The target is a stress-response A/B barrel domain-containing protein.

Target sequence: MVKHIVMWKLKEEAEGKTKKENAEIIKNSLESLKNKISEIVEIEVGINWNDSDAAYDVVLYSVFNTREDLDSYQVNPHHVEAAGYIKKVVESRIVADYDK

Starting antibody Fv, numbered sequentially along each chain: VH: EVQLVQSGAEVKKPGESLKISCKGSGYDFEGSLTGWVRQMPGKGLEWMGMILHLNDLIRYSPSFQGQVTISADKSITTAYLQWSSLKASDTAMYYCARNDVLSPKNAYSPWGQGTLVTVSS VL: DIVMTQTPLSSPVTLGQPASISCRSSQSLLNSAGDTLLSWLQQRPGQPPRLLIYKVSNRASGVPDRFSGSGAGTDFTLKISRVEAEDVGVYYCMQTVRVLVTFGGGTKVEIK

The two are predicted to dock like this:
Amino acid sequence: MVKHIVMWKLKEEAEGKTKKENAEIIKNSLESLKNKISEIVEIEVGINWNDSDAAYDVVLYSVFNTREDLDSYQVNPHHVEAAGYIKKVVESRIVADYDK
Amino acid sequence: EVQLVQSGAEVKKPGESLKISCKGSGYDFEGSLTGWVRQMPGKGLEWMGMILHLNDLIRYSPSFQGQVTISADKSITTAYLQWSSLKASDTAMYYCARNDVLSPKNAYSPWGQGTLVTVSS
Amino acid sequence: DIVMTQTPLSSPVTLGQPASISCRSSQSLLNSAGDTLLSWLQQRPGQPPRLLIYKVSNRASGVPDRFSGSGAGTDFTLKISRVEAEDVGVYYCMQTVRVLVTFGGGTKVEIK
């Protein structure tokens, strides 16, 4: 199993929407990929309520069977479309990928 | 017009470094990936790796992992292929190609004109 | 890795006669959207590869209708109905269903 974890800090306002509105858009668009991308074993997007300086705003937790399936997910048209919007509203992004 | 223009031919010695470029124009560079392909003299095509420009995801063929570095500069819509220490066996033609992830009709189309790298002692 | 096996290696053909090139993949090229991501490339002498056919049977822009692709499962065919002098070159099948792209070994089409 492969775990793909991503965290984003969002801009306060972007694409005519607030940080809170954009966090919900990201959650809905990424979680909807479960029905569109068969390589996804599990997908969950959390919206962080912690507002400390170290806190990020949105977290993706996702699971794939193999590293090749993770790669296929990354270049899937549905994922690329979702990631395109996310990039417009994101201030910073960090990633952890690991086997388990 | 959609174009990929590669840097010119290189004549190098073993152990030298090299960075070749592939400049894209006329398309959404950030919404695409750039693939790199080697063609050894008189041989077929070998996929080396790619960079997805949206998030800088880089993947290599196992045969090229650790042998080359793929990178890009989105501000000038340019992808790069780089060697830290060339070998004579790196003598080949190197192509870049665009893959528009959202449109299969643009998967590895177009190709750059190629960069001939000659490594000889 | 998905192995792509191409036959023949060489196809000398009389001008105006048909040519047929086969490609077999070691596994399915079907993606999660239901598309079969098999392409054909043409490489004329001294030129870069050019996309000829995508998704098994769709001609790329500017490709003459004498080129046609077909196939299902793991077996695919490129046909040139009447070979012209400009069709001389090497033809490659290519799969893009995986991020790790693989090519067939190539088929040289030449006028005899």
């Amino acid at each position: 199993m492969v775990k793909h974890i991503v965290m984003w800090k969002l801009k306060e306002e972007a694409e005519g929407k607030t940080k809170k509105e954009n966090a919900e858009i990201i959650k809905n668009s990424l979680e909807s990929l479960k029905n569109k991308i068969s390589e996804i074993v599990e997908i969950e997007v959390g919206i962080n309520w912690n507002d400390s300086d170290a806190a990020y705003d949105v977290v993706l937790y996702s699971v794939f069977n193999t590293r090749e399936d993770l790669d296929s997910y990354q270049v899937n048209p549905h994922h690329v479309e979702a990631a395109g919007y996310i990039k417009k509203v994101v201030e910073s992004r960090i990633v952890a990928d690991y086997d388990k | 017009e959609v174009q990929l223009v590669q840097s010119g031919a290189e004549v190098k010695k073993p152990g030298e470094s090299l960075k070749i470029s592939c400049k894209g124009s006329g398309y959404d560079f950030e919404g695409s990936l750039t693939g790199w392909v080697r063609q050894m003299p008189g041989k077929g095509l070998e996929w080396m790796g790619m960079i997805l420009h949206l998030n800088d995801l880089i993947r290599y063929s196992p045969s090229f992992q650790g042998q080359v570095t793929i990178s890009a500069d989105k501000s000038i819509t340019t992808a790069y292929l780089q060697w830290s220490s060339l070998k004579a066996s790196d003598t080949a033609m190197y192509y870049c190609a665009r893959n528009d992830v959202l449109s299969p009709k643009n998967a590895y189309s177009p190709w750059g004109q190629g960069t001939l790298v000659t490594v000889s002692s | 890795d998905i192995v792509m096996t191409q036959t023949p290696l060489s196809s000398p053909v009389t001008l105006g006669q048909p040519a047929s090139i086969s490609c077999r993949s070691s596994q399915s090229l079907l993606n999660s959207a239901g598309d079969t991501l098999l392409s054909w490339l043409q490489q004329r002498p001294g030129q870069p590869p050019r996309l000829l056919i995508y998704k098994v049977s769709n001609r790329a822009s500017g490709v003459p209708d004498r080129f046609s692709g077909s196939g299902a499962g793991t077996d695919f065919t490129l046909k040139i109905s009447r070979v012209e002098a400009e069709d001389v070159g090497v033809y490659y099948c290519m799969q893009t269903v995986r991020v790790l792209v693989t090519f067939g070994g190539g088929t040289k089409v030449e006028i005899k």

All structures and effects on binding here are computed rather than measured, and may be mistaken.

## Round 1

Q: What does heavy G31T, in CDR-H1, do to the starting design?

A: It is computed to be favorable and becomes the running best. Glycine makes no steady contact, whereas threonine rests against target V80. Its methyl group may help cover that nonpolar side chain.

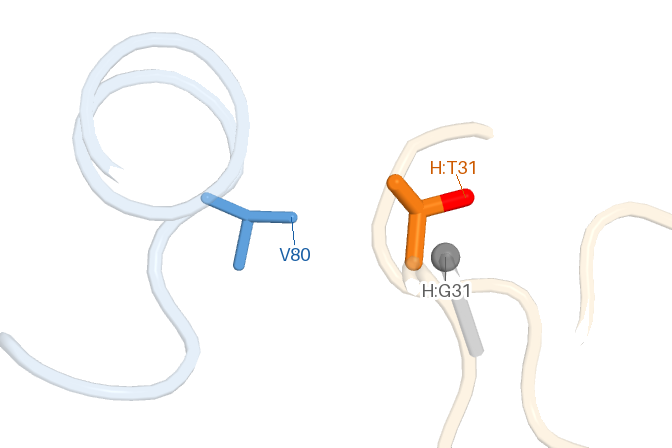
Heavy G31T beside target V80, with the old residue gray, the new one orange and the target blue. These views use one predicted model apiece and draw its polar contacts as dashes; the description keeps to bonds found in a majority of the models.

## Round 2

Q: Does heavy L57I, an exchange of isomers in CDR-H2, matter?

A: It is expected to hurt, so leucine stays. Both residues lie against target Q74, but heavy V101 loses contact with target P77. Isoleucine branches closer to the backbone, which may shift how the loops sit.

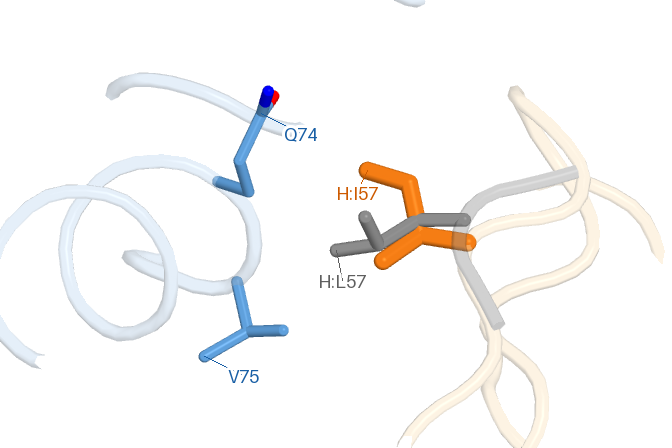
Heavy L57I with target Q74 and V75.

## Round 3

Q: How does a larger ring fare in CDR-H2, with heavy H53W?

A: The mutation is computed to be roughly neutral and is not kept. Tryptophan, like histidine, only grazes target K87, so the added bulk seems to find little to hold. Neighboring heavy L54 loses contact with target G84.

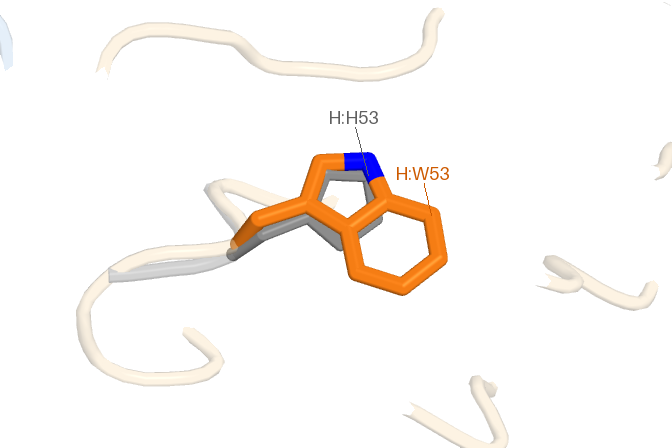
Heavy H53W, with no target residue near enough to draw.

## Round 4

Q: What happens when heavy L54S in CDR-H2 accompanies heavy V101F in CDR-H3?

A: The pair is computed to be unfavorable and is dropped. Leucine covers target V80, A83 and G84 and makes a backbone hydrogen bond to target K87; serine retains only V80. Phenylalanine keeps valine's contacts with target V75 and P77 but loses V80, as does heavy L102.

Thinner nonpolar coverage probably outweighs gains such as a salt bridge from heavy D56 to target K87, though neither mutation can be blamed alone.

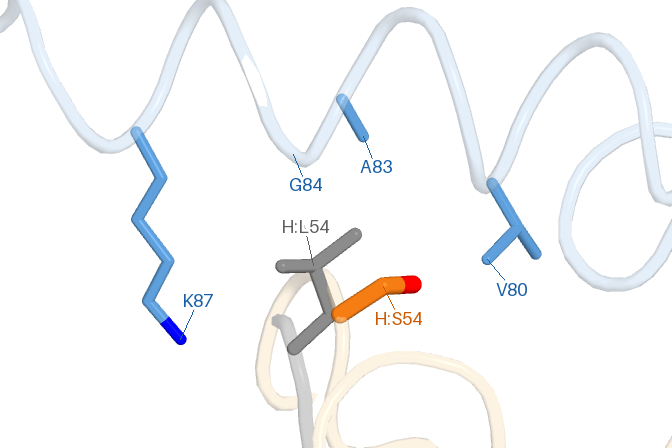
Heavy L54S with target V80, A83, G84 and K87.

## Round 5

Q: What comes of lengthening a CDR-H2 amide through heavy N55Q?

A: Little change is expected, and the running best stands. Asparagine brushes target Q74 and R93, while glutamine brushes target H79, A83 and R93. Neither settles firmly against them.

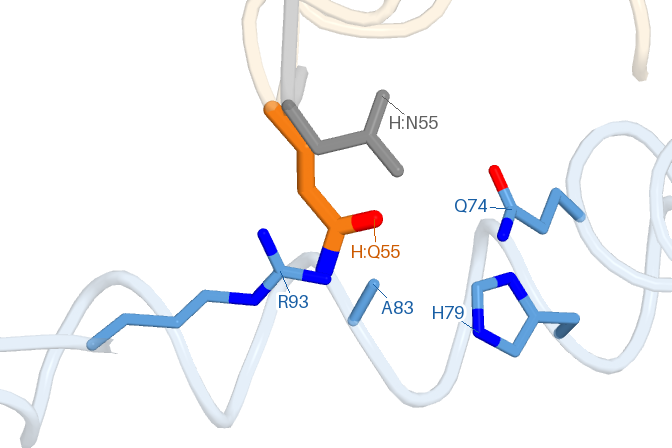
Heavy N55Q among target Q74, H79, A83 and R93.

## Round 6

Q: How does CDR-H2 respond to heavy L52H with heavy L54T?

A: Together they are expected to hurt badly, and both leucines stay. In the running best, heavy L52 skims target Q74 and V75, and heavy L54 covers target V80, A83 and G84. The variant cannot be placed reliably on the target, so there are no new contacts to interpret. Added polarity beside a nonpolar patch is one possible cause.

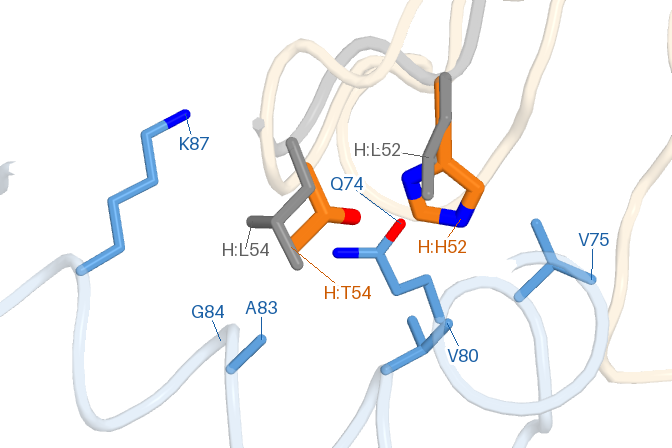
Heavy L52H and L54T with target Q74, V75, V80, A83, G84 and K87.

## Round 7

Q: What about heavy N55R alongside heavy L102Y in CDR-H3?

A: The computed effect is about even, so neither is adopted. Arginine presses against target R93, which asparagine only brushed, bringing positive charges together. Tyrosine preserves leucine's contacts with target P77 and V80 and adds a hydrogen bond to the backbone of target E81. Meanwhile, heavy V101 lets go of target V75 and P77. Gains and losses may cancel.

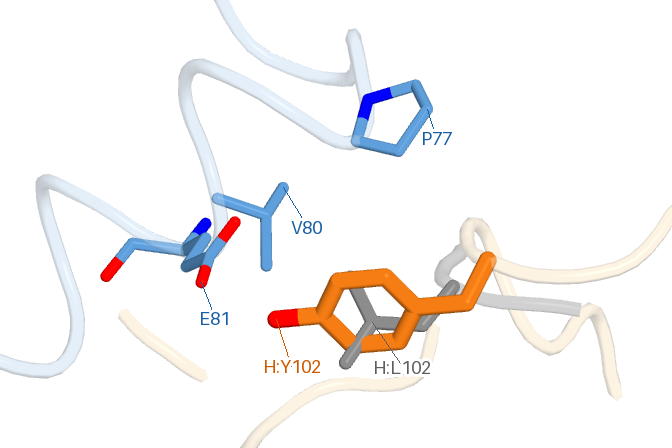
Heavy L102Y with target P77, V80 and E81.

## Round 8

Q: What follows from heavy L33I in CDR-H1 plus heavy N55I?

A: This combination is expected to help, and both mutations enter the running best. Glancing contacts become steady ones: heavy I33 meets target V75, and heavy I55 meets target Q74. Heavy L52 also settles onto target V75, although heavy V101 loses target P77. Closer packing along the helix likely explains the gain, but each mutation's share is unknown.

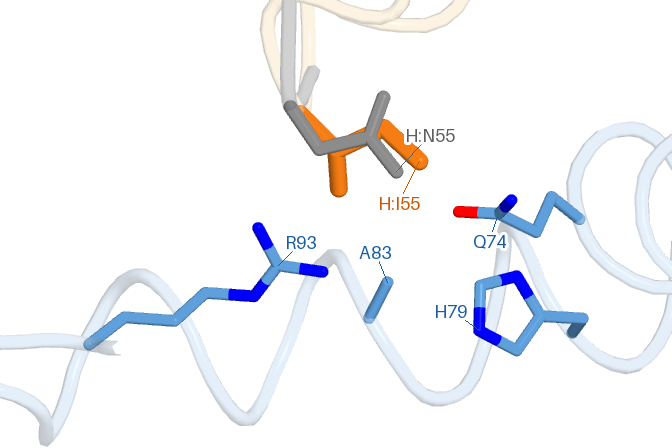
Heavy N55I with target Q74, H79, A83 and R93.

## Round 9

Q: And another isoleucine, through heavy L52I?

A: This one is computed to be unfavorable and is set aside. Isoleucine keeps leucine's contact with target V75 and adds target V80, which heavy T31 loses. The salt bridge to target K87 passes from heavy E30 to heavy D56. With further packing gained nearby, the contacts do not clearly explain the result.

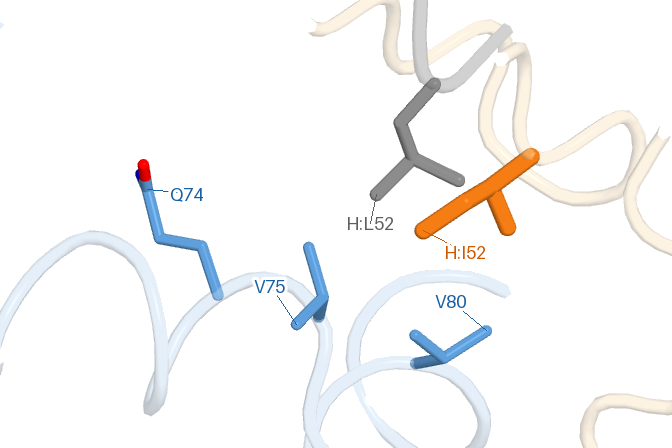
Heavy L52I near target Q74, V75 and V80.

## Round 10

Q: What is the effect of heavy L52S combined with light V99S in CDR-L3?

A: The serines are expected to hurt, leaving the running best unchanged. Heavy position 52 loses target V75, while light position 99 keeps V75 but loses target D71. Heavy T31 and I33 also come away from target V80 and V75, respectively. New backbone hydrogen bonds elsewhere apparently cannot repay the lost packing.

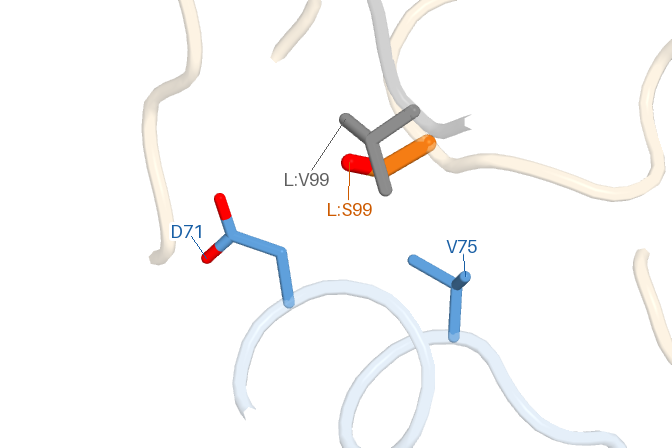
Light V99S with target D71 and V75.

## Round 11

Q: How does heavy L57N, which sets an amide beside target Q74, turn out?

A: It is computed to be strongly unfavorable, so leucine remains. Asparagine still touches target Q74, and heavy T31 loses target V80, changes that hardly explain so large an effect. Partly burying a polar amide without a hydrogen-bond partner may be costly.

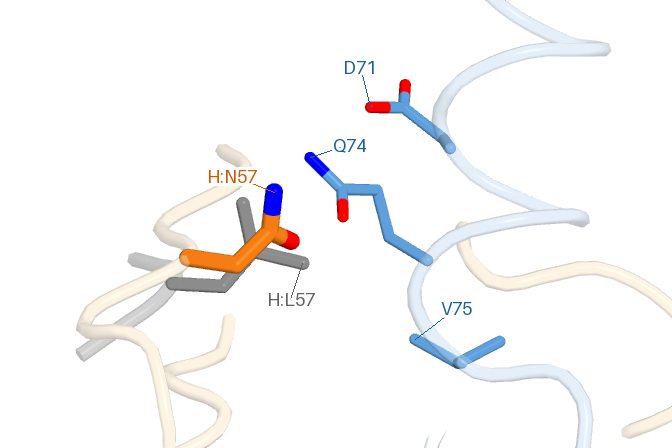
Heavy L57N with target D71, Q74 and V75.

## Round 12

Q: Where do heavy H53N and heavy L54G take the design?

A: They are expected to hurt considerably and are discarded. Heavy position 53 has no steady contact before or after. Heavy L54, however, spans target V80, A83, G84 and K87, whereas glycine merely grazes K87. Among other shifts, heavy L102 loses target V80. Removing leucine's side chain is the likelier cause, though it is not tested separately.

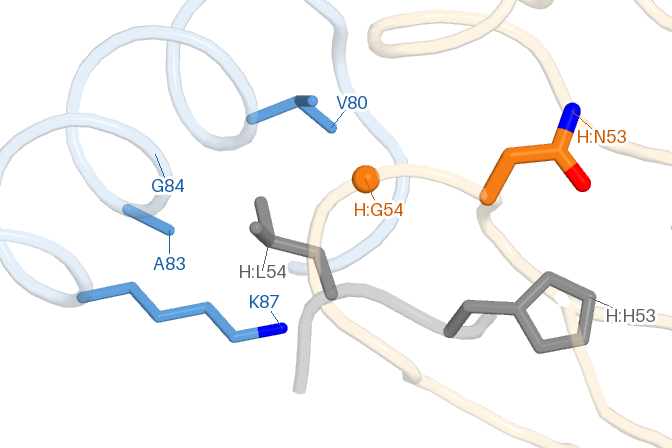
Heavy H53N and L54G with target V80, A83, G84 and K87.

## Round 13

Q: What if heavy L57F is paired with light L100R in CDR-L3?

A: Predicted binding stays about level, and neither is carried forward. Phenylalanine extends leucine's contact with target Q74 to target D71 and V75, while light position 100 has no steady contact either way. Heavy E30 loses packing against target K87, and heavy L102 against target V80, perhaps offsetting the ring's wider reach.

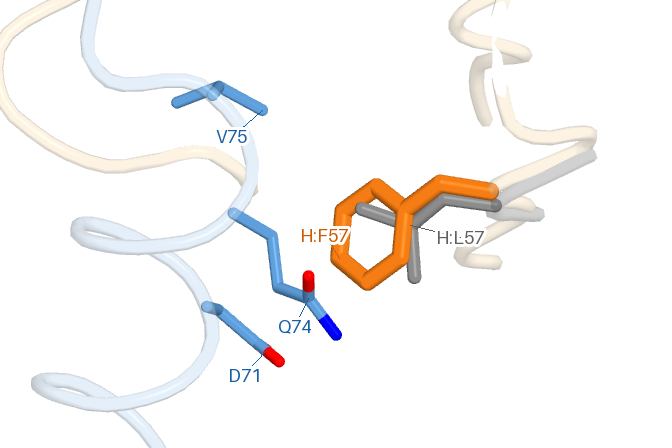
Heavy L57F with target D71, Q74 and V75.

## Round 14

Q: How do heavy I55D and heavy R59K, both in CDR-H2, compare with the running best?

A: They are computed to be unfavorable and are not retained. Aspartate trades isoleucine's packing against target Q74 for a salt bridge to target R93. Lysine preserves arginine's packing and salt bridge with target D71. Suspicion therefore falls on aspartate, whose new pairing may not cover the cost of shedding water.

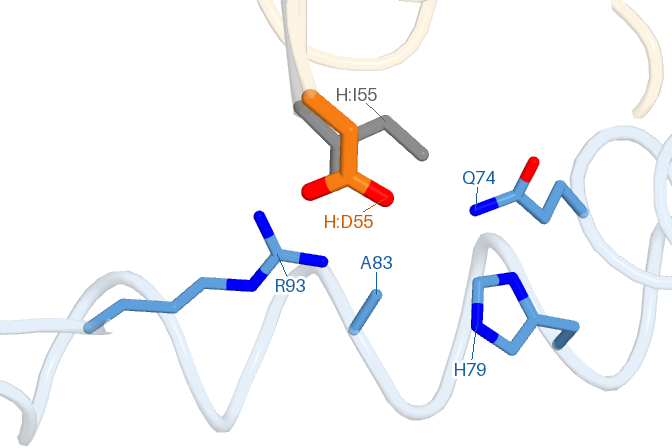
Heavy I55D with target Q74, H79, A83 and R93.

## Round 15

Q: What does heavy R59K do alone?

A: It is computed to make little difference, and arginine stays. Lysine engages target D71 in the same way, though heavy E30 loses packing with target K87, and heavy T31 and L54 with target V80. This points to heavy I55D as the main liability in the previous round.

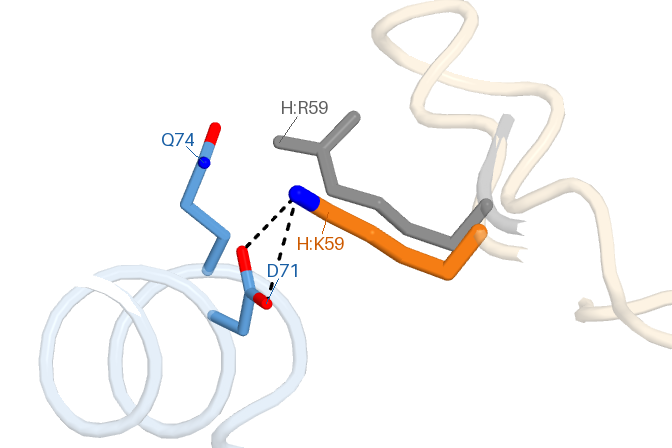
Heavy R59K with target D71 and Q74.

## Round 16

Q: What if heavy R59S removes that positive charge?

A: No clear change is expected, so the running best holds. Serine scarcely reaches target D71, and the salt bridge disappears, as does the one between light R98 and target E68. These pairs may contribute little overall, as is common when water competes for charged groups.

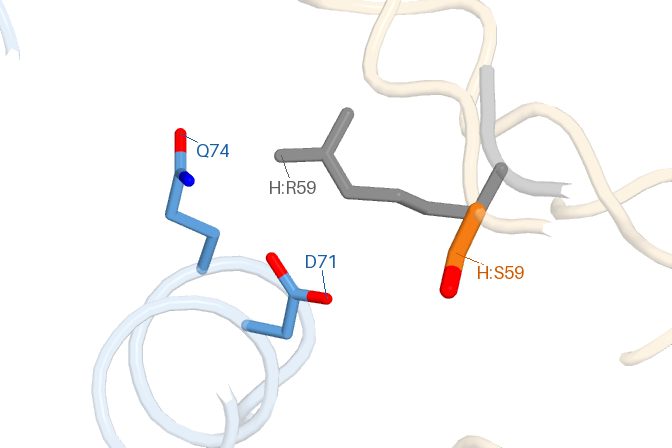
Heavy R59S with target D71 and Q74.

## Round 17

Q: What does a negative charge do in heavy H53E?

A: It is expected to help and joins the running best. Histidine has no steady contact, while glutamate just reaches target K87. Heavy I55 gains packing with target H79 and a backbone hydrogen bond to target R93, although heavy T31 loses target V80 and heavy L52 loses target V75. Since uncharged tryptophan also grazed K87 without benefit, charge attraction or a shift in the loop may be responsible.

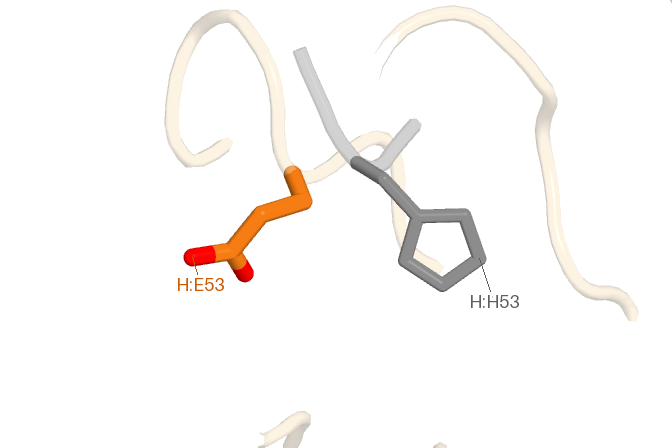
Heavy H53E, with no target residue close enough to show.

## The resulting design

The overall best carries heavy G31T, L33I, H53E and N55I. It is computed to be far more favorable than the start, with moderate confidence in the modelled interface.

Final sequence: VH: EVQLVQSGAEVKKPGESLKISCKGSGYDFETSITGWVRQMPGKGLEWMGMILELIDLIRYSPSFQGQVTISADKSITTAYLQWSSLKASDTAMYYCARNDVLSPKNAYSPWGQGTLVTVSS VL: DIVMTQTPLSSPVTLGQPASISCRSSQSLLNSAGDTLLSWLQQRPGQPPRLLIYKVSNRASGVPDRFSGSGAGTDFTLKISRVEAEDVGVYYCMQTVRVLVTFGGGTKVEIK

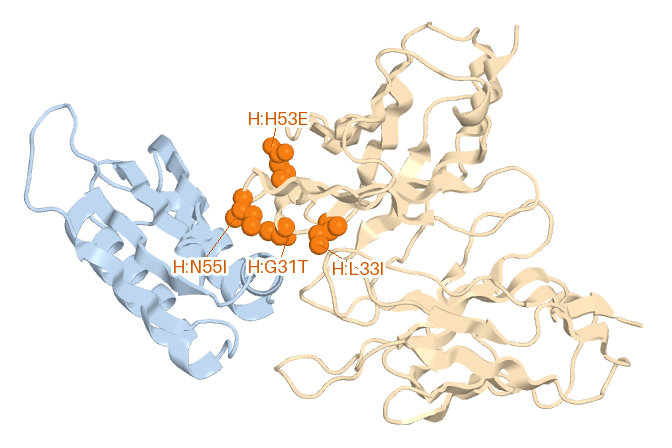
The whole complex, with the target pale blue, the binder pale orange and side chains that differ from the start as orange spheres.

## What this target wants

The predictions favor nonpolar side chains along the target's helical surface from Q74 to K87. Heavy L54 covers target V80, A83, G84 and K87, while heavy I55 and L57 meet target Q74. Heavy I33, heavy V101 and light V99 gather around target V75, and heavy L102 covers target P77 and V80.

Leucine is favored at heavy 52 and 57, where even isoleucine is expected to hurt, although phenylalanine at 57 appears tolerated. Leucine at heavy 54 and isoleucine at heavy 33 and 55 are also favored, on evidence from paired mutations. Threonine is preferred to glycine at heavy 31, even though its contact does not persist.

Around that patch, the predictions favor acidic residues near target K87, supplied by heavy E30 and E53. The salt bridges from heavy R59 to target D71 and from light R98 to target E68 seem more dispensable. The predictions argue against small or polar replacements for the CDR-H2 leucines, and against giving up packing at heavy 55 for a salt bridge.